Target, a MarR-family DNA-binding transcriptional regulator from Actinomycetes: MRKEAEHARIDDQLCFALYSASLAVSGAYRAMLKQHGLTYPQYLAMLALWERDGCSVAELGSALRLESSTLSPMLKRLEALTLVSRRRSRDDERVTLLTVTPRGWLLEAAVTPVREEIESSTGLDAEAFAALRESLFVLRDRFA

Starting binder, a nanobody (VHH): EVQLVESGGGLVQAGGSLRLSCVASGILSRTRGNAWYRQPPGNERDWVATIAGDETMYADSVKGRFTVSRDNAKNTLYLQMNSLEPEDTATYYCWDSPRRIWGQGTLVTVSS

Structure prediction before any mutation:
């Protein structure tokens, strides 16, 4: 039996498992976020900002693991949606700070059931869900 | 540690009104969100209304009947519920965005 040949199938590959799972999950979020006018990456940005209102653009980019070329258009869109505003730091005008607007805070509560519905749809109980999430973070950190 | 305590629930006839209060043991943000959710018996928790700054947002099922307000001097969130329907029967919870905490809930029962 050739072990390499059996593990060469796409369904045996960790890279495809991650890719396909990400597509499935983001697809579910996208369908539910449509009524709020958000893309899935924009939702992830808002999650980070709801946790750390007032953070810098650099800090947000680091938290989301995004390059500035991807982050800049995303922030412009969030600002155009009136969910986030940008301002220069009073301590260092080279630093741009991000503030969640009142409309951005209203969105947080309204979309909370989306997360709960997606978690319910996984079929995982709370312990299994947390274990999966932690395993994914461990894997992520090994390639950081 | 900040706690949220809901009150004002009770039994009311359809068409009636109730005002719920949620008192925080600490300062509520003037700009962050505070919200009401409800959990009907045997069902999942539903979002009802949110206030952040001077802006509010409502679930479609309660628009025009419910009003959320916040008195920051008293660290209190309110939900004024008018034209109550039996479908509004639920345990009502308040929520604080900065702390991601819930109150213990107050039961509202609307009889037909």
């Amino acid at each position: 039996m050739r072990k390499e040949a059996e593990h060469a199938r796409i369904d045996d590959q960790l890279c495809f498992a991650l890719y396909s799972a990400s597509l499935a999950v983001s697809g579910a979020y996208r369908a539910m976020l449509k009524q709020h006018g958000l893309t899935y990456p924009q939702y992830l940005a808002m999650l980070a900002l709801w946790e750390r209102d007032g953070c810098s653009v650099a800090e947000l980019g680091s938290a989301l693991r995004l390059e500035s070329s991807t982050l800049s258009p995303m922030l412009k869109r969030l600002e155009a949606l009136t969910l986030v505003s940008r301002r220069r730091s009073r301590d260092d005008e080279r630093v741009t700070l991000l503030t969640v607007t009142p409309r951005g805070w209203l969105l947080e509560a309204a979309v909370t059931p989306v997360r709960e519905e997606i978690e319910s749809s996984t079929g995982l109980d709370a312990e299994a869900f947390a274990a999966l999430r932690e395993s994914l973070f461990v894997l992520r950190d090994r390639f950081a | 540690e900040v706690q949220l305590v809901e009150s004002g629930g009770g039994l009311v006839q359809a068409g009636g009104s109730l005002r719920l209060s949620c008192v925080a043991s600490g300062i509520l943000s003037r700009t962050r969100g505070n919200a009401w959710y409800r959990q009907p018996p045997g069902n999942e928790r539903d979002w009802v209304a949110t206030i952040a700054g001077d802006e509010t947002m409502y679930a479609d099922s309660v628009k025009g009947r419910f009003t959320v307000s916040r008195d920051n001097a008293k660290n209190t969130l309110y939900l004024q519920m008018n034209s109550l329907e039996p479908e509004d029967t639920a345990t009502y919870y308040c929520w604080d965005s900065p702390r991601r905490i819930w109150g213990q809930g107050t039961l509202v029962t609307v009889s037909s």

The site is a helical stretch of the target from Pro102 to Glu117, with Gln35 and His36 alongside. Residues are numbered sequentially along each chain, not by an antibody scheme. All structures and binding changes here are computed predictions, not measurements.

In the starting model, the binder's CDR2 lies over the target's Pro102, Trp105 and Leu106, while CDR3 meets Glu108 and the framework covers Ala109 and Ala110. Each candidate mutates the best binder so far, called the parent, and is compared with it.

## Candidate 1

Q: Does changing isoleucine 51 to glutamate and arginine 100 to tyrosine improve binding, or is it a liability?

A: It's predicted to be a major liability. In the parent, Ile51 in CDR2 only grazes the target's Leu106, while Arg100 in CDR3 forms a salt bridge with Glu108. Tyrosine cannot supply that charge. The candidate has no reliable placement on the target, and either mutation could be responsible.

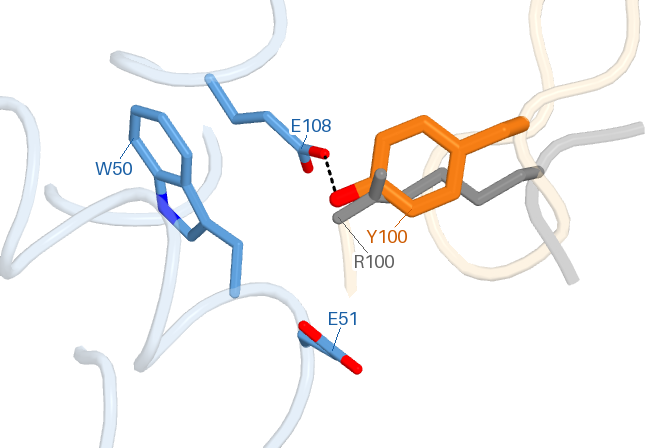
Arginine 100 to tyrosine near the target's Trp50, Glu51 and Glu108, with the old side chain gray, the new one orange and target residues blue. Dashes in these pictures mark polar contacts in a single prediction; only those that persist from model to model count as bonds in the text.

## Candidate 2

Q: What happens to affinity when serine 97 goes to tyrosine and arginine 100 to aspartate?

A: Predicted affinity falls sharply. Both CDR3 residues engage the target's Glu108 in the parent, Ser97 through a hydrogen bond. A bulky ring and a reversed charge probably suit that acidic partner poorly, and the model finds no convincing complex.

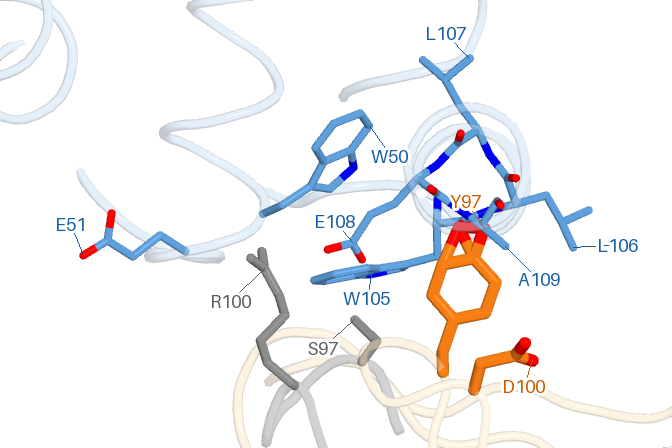
Serine 97 to tyrosine and arginine 100 to aspartate, with target residues including Trp105, Glu108 and Ala109.

## Candidate 3

Q: Are threonine 50 to isoleucine and serine 97 to isoleucine tolerated without loss of affinity?

A: No, the prediction is a clear loss. The parent's Thr50, in CDR2, rests against the target's Leu106 and Ala109. Isoleucine may be too large there, and at 97 it cannot hydrogen bond to Glu108. The binding mode becomes uncertain.

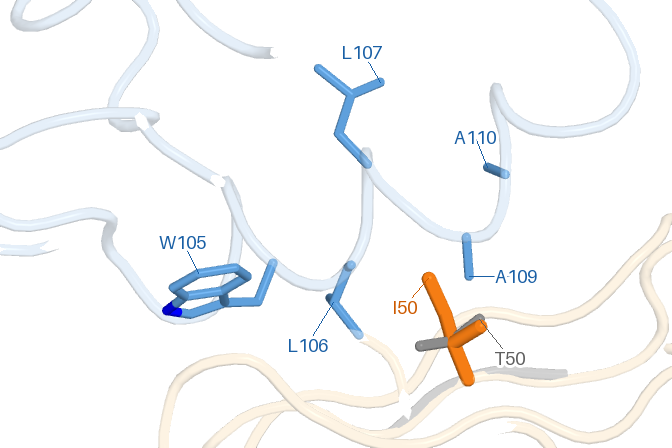
Threonine 50 to isoleucine, overlaid on the parent's pose near the target's Leu106, Ala109 and Ala110.

## Candidate 4

Q: Does changing arginine 32 to glycine and serine 97 to aspartate disrupt association with the target?

A: Yes, modelled association is severely disrupted. Glycine removes the CDR1 side chain that lies against the target's Trp105, and aspartate puts a negative charge where serine bonds to Glu108. Either could explain why no dependable pose emerges.

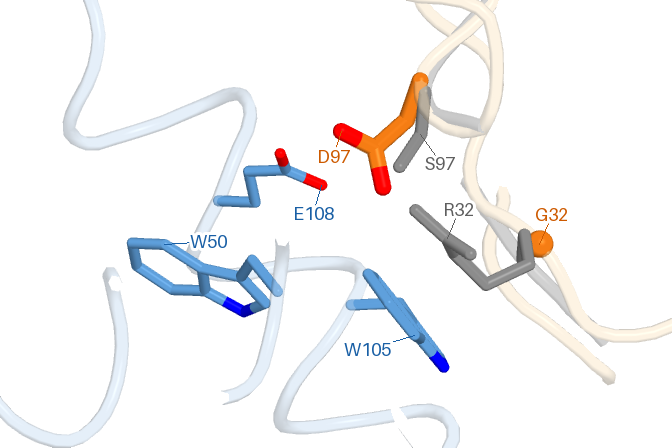
Arginine 32 to glycine and serine 97 to aspartate, overlaid on the parent's pose by the target's Trp50, Trp105 and Glu108.

## Candidate 5

Q: Weaker or stronger: the binder with alanine 35 to serine?

A: Neither, as predicted binding is about the same. Ala35 in CDR1 brushes the target's Ala109, whereas serine makes no consistent contact. The binder shifts: its Arg32 gains a salt bridge to the target's Asp53, but its Tyr37 loses a hydrogen bond to the Ala109 backbone. These and other exchanges seem to cancel, and the parent stays.

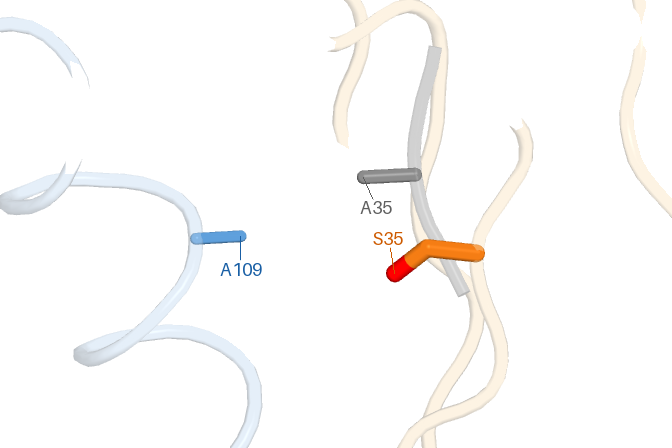
Alanine 35 to serine beside the target's Ala109.

## Candidate 6

Q: Does changing both alanine 52 and glutamate 55 to phenylalanine improve binding, or is it a liability?

A: It's a serious liability in the model. Both CDR2 residues touch the target's Pro102 and Leu106 in the parent, and Ala52 also meets Trp105. The patch is hydrophobic, but it may have no room for two added rings. The candidate cannot be placed with confidence.

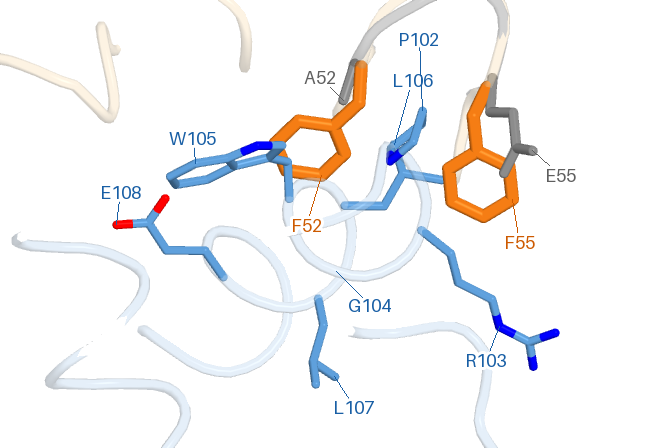
Alanine 52 and glutamate 55 to phenylalanine, overlaid on the parent's pose along target residues Pro102 to Glu108.

## Candidate 7

Q: What happens to affinity with threonine 31 to lysine and arginine 32 to serine?

A: Computed affinity drops steeply, and the pose is unresolved. In the parent's CDR1, Thr31 skims the target's Trp105 and Arg32 leans on it. Serine is probably too short to cover that ring, and a positive charge next door brings no rescue.

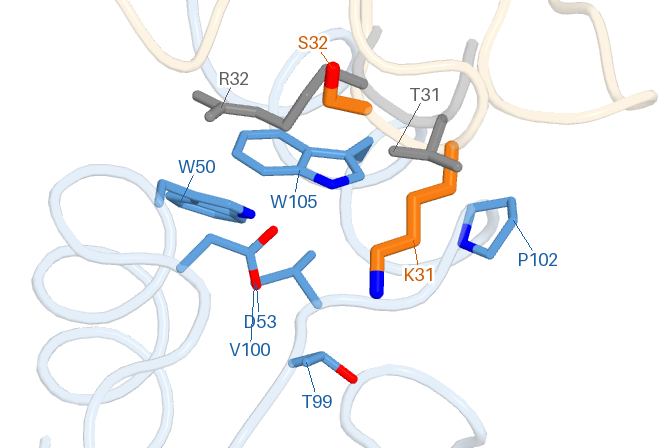
Threonine 31 to lysine and arginine 32 to serine, with target residues including Asp53, Pro102 and Trp105.

## Candidate 8

Q: Is threonine 50 to serine tolerated without loss of affinity?

A: Yes, and predicted affinity even improves. Serine keeps the contact with the target's Leu106 and gives up the one with Ala109. Losing a methyl group may let CDR2 settle more comfortably against the helix, though the contacts alone don't explain the gain. This candidate becomes the parent.

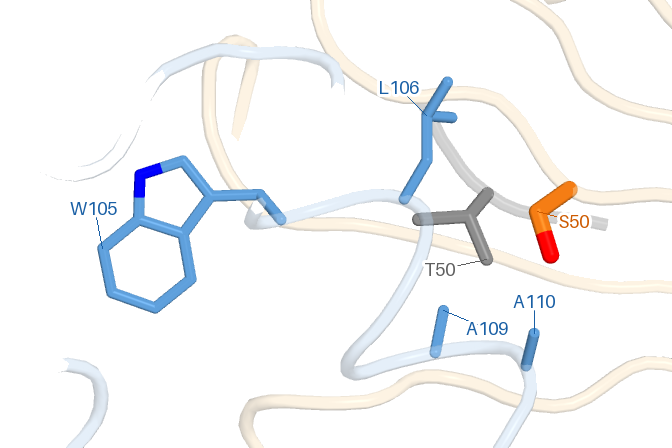
Threonine 50 to serine among the target's Trp105, Leu106, Ala109 and Ala110.

## Candidate 9

Q: Does changing threonine 56 to valine and serine 97 to aspartate disrupt association?

A: Yes, it is predicted to be badly disrupted, with no trustworthy pose. Thr56 in CDR2 lightly touches the target's Arg103 and Leu106, while Ser97 in this parent sits against Ala109. Aspartate near the acidic Glu108 is the likelier problem, but the pair doesn't isolate it.

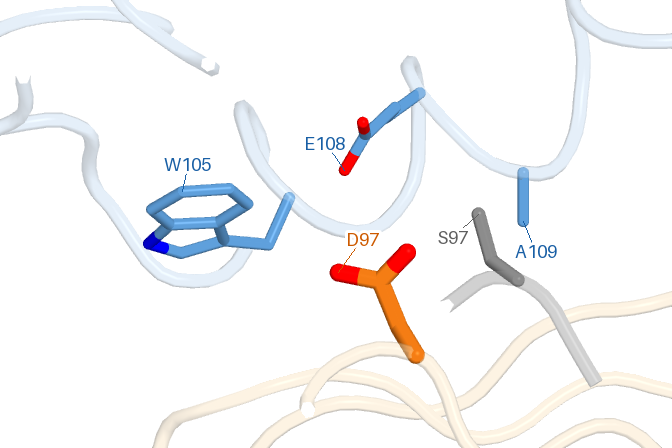
Serine 97 to aspartate near the target's Trp105, Glu108 and Ala109.

## Candidate 10

Q: Weaker or stronger: the binder with serine 50 to asparagine and threonine 56 to methionine?

A: Much weaker, by prediction. Asn50 keeps serine's contact with the target's Leu106 and adds a hydrogen bond to its backbone. Met56, like threonine, only grazes Leu106. These contacts don't account for the drop, and they show that an extra hydrogen bond is no guarantee of a better design.

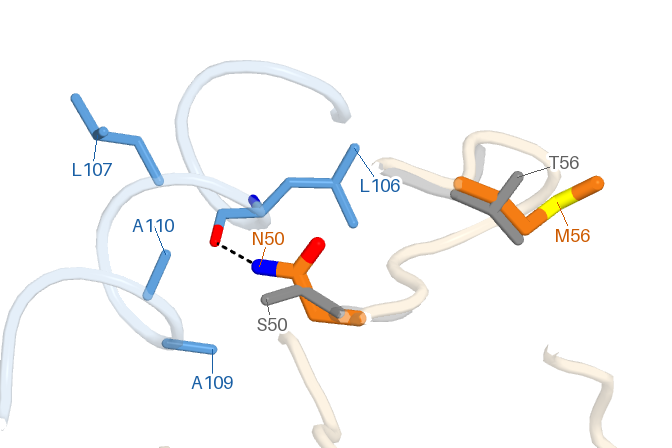
Serine 50 to asparagine and threonine 56 to methionine, with the target's Leu106, Leu107, Ala109 and Ala110.

## Candidate 11

Q: Does arginine 32 to lysine improve binding, or is it a liability?

A: It's a predicted liability. In this parent, Arg32 both lies on the target's Trp105 and forms a salt bridge with Glu108. Lysine keeps only the first contact, and the binder's Trp95 also comes away from Ala109. Arginine's longer reach and flat guanidinium group seem to offer something that charge alone does not.

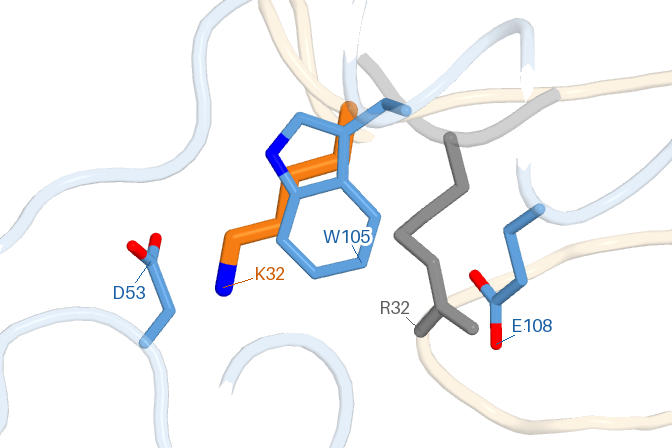
Arginine 32 to lysine beside the target's Asp53, Trp105 and Glu108.

## Candidate 12

Q: What happens to affinity with isoleucine 51 to tyrosine and glutamate 55 to methionine?

A: Predicted affinity rises. Tyr51 stays as marginal to the target's Leu106 as isoleucine. Met55 gives up glutamate's salt bridge to Arg103 but keeps the contacts with Pro102 and Leu106, which plausibly suit a flexible, nonpolar chain. Nearby, the binder's Ser50 gains a hydrogen bond to the Leu106 backbone and its Met57 reaches Leu107. The credit can't be divided, and both mutations join the parent.

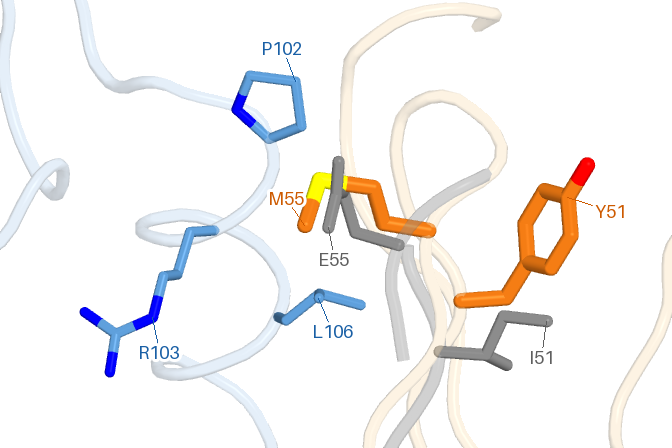
Isoleucine 51 to tyrosine and glutamate 55 to methionine, with the target's Pro102, Arg103 and Leu106.

## Candidate 13

Q: Is arginine 32 to methionine tolerated without loss of affinity?

A: No, the model predicts a large loss and no clear binding mode. The parent's Arg32 lies against the target's Trp105. Methionine is long but uncharged, so a positive group near that ring and the acidic Glu108 probably matters.

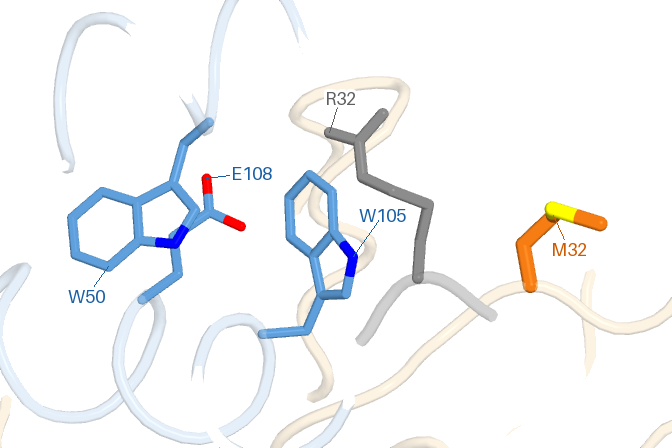
Arginine 32 to methionine, overlaid on the parent's pose near the target's Trp50, Trp105 and Glu108.

## Candidate 14

Q: Does changing threonine 31 to isoleucine and alanine 52 to phenylalanine disrupt association?

A: Yes, predicted association suffers heavily and the pose is uncertain. Thr31 has only a glancing contact with the target's Trp105, whereas Ala52 nestles against Trp105 and Leu106. Crowding by Phe52 would fit both this result and candidate 6, though each carries another mutation.

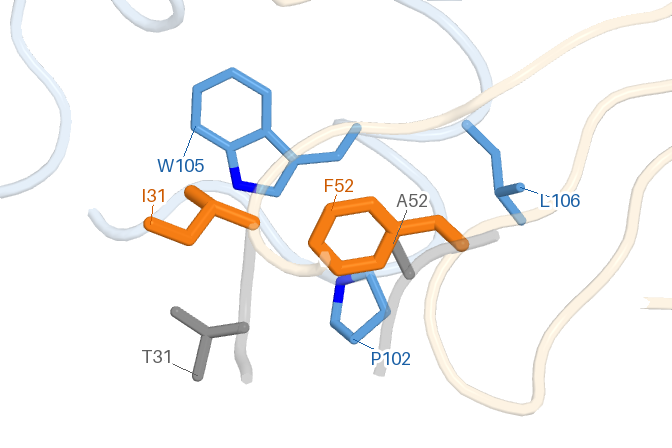
Threonine 31 to isoleucine and alanine 52 to phenylalanine, near the target's Pro102, Trp105 and Leu106.

## Candidate 15

Q: Weaker or stronger: the binder with serine 97 to isoleucine?

A: Far weaker in the prediction, with no credible complex. Ser97 hydrogen bonds to the target's Glu108 in the parent, and isoleucine replaces its hydroxyl with branched hydrocarbon. Here the mutation acts alone. Together with the tyrosine and aspartate candidates, this suggests the position needs something small, polar and uncharged.

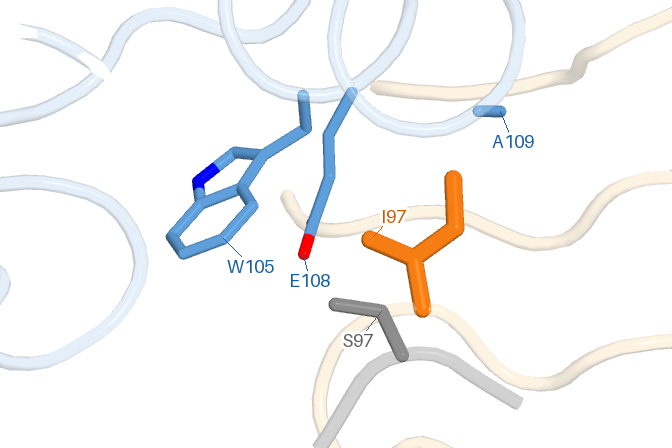
Serine 97 to isoleucine beside the target's Trp105, Glu108 and Ala109.

## Candidate 16

Q: Does changing threonine 56 to methionine and arginine 100 to lysine improve binding, or is it a liability?

A: It improves predicted binding, and both mutations are kept. Met56 remains at the fringe of the target's Leu106. Lys100 trades arginine's salt bridge with Glu108 for one with Glu116, despite coming close to the positive Arg115. The binder's Arg32 now pairs with Glu108, so both acids have partners, which may explain the gain. Its Tyr37 adds a hydrogen bond to the Ala110 backbone, though a few packing contacts are lost.

Neither mutation is tested alone. Still, Met56's presence here points to Asn50 as the likelier trouble in candidate 10.

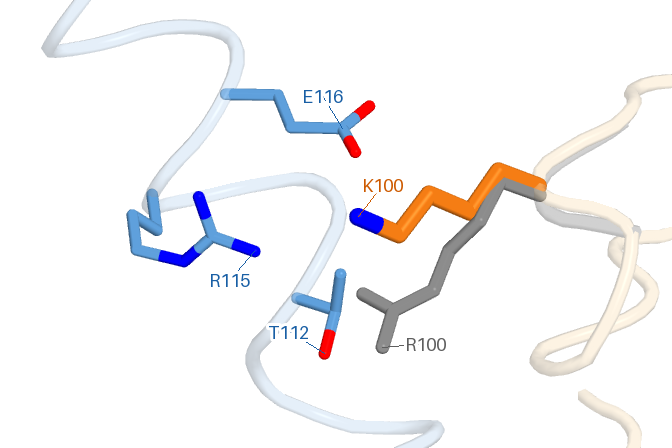
Arginine 100 to lysine, with the parent overlaid on the new pose near the target's Thr112, Arg115 and Glu116.

## The best design and what the target wants

Candidate 16 is the best overall, with a confidently modelled interface and far better predicted binding than the start. It carries Ser50, Tyr51, Met55, Met56 and Lys100.

Its sequence: EVQLVESGGGLVQAGGSLRLSCVASGILSRTRGNAWYRQPPGNERDWVASYAGDMMMYADSVKGRFTVSRDNAKNTLYLQMNSLEPEDTATYYCWDSPRKIWGQGTLVTVSS

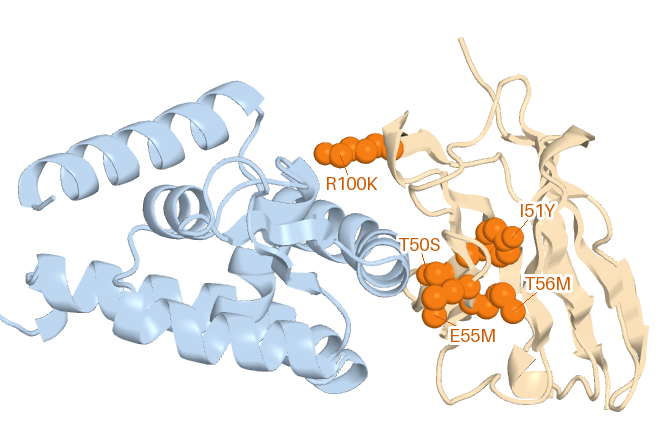
The final complex, with the target pale blue, the binder pale orange and side chains that differ from the start as orange spheres.

The predictions favor a close fit over the target's Pro102, Trp105 and Leu106. In the binder's CDR2, that means small residues at 50 and 52, serine and alanine, with flexible methionines at 55 and 57. Positions 51 and 56 are peripheral and can hold larger side chains. The binder's Tyr37 hydrogen bonds to the backbone of the target's Ala109 and Ala110, while its Trp47, Trp95 and Trp102 cover the surface from Gln35 and His36 to Pro113. These aromatic residues are never varied, so their importance is inferred from contacts alone.

The predictions also favor positive partners for the target's acids: arginine specifically at binder position 32, serving Trp105 and Glu108, and a basic residue at 100, where lysine reaches Glu116. Position 97 does best as serine. They argue against replacing Arg32 or Ser97 and, less firmly because those mutations come in pairs, against enlarging positions 50 and 52 or removing the positive charge at 100.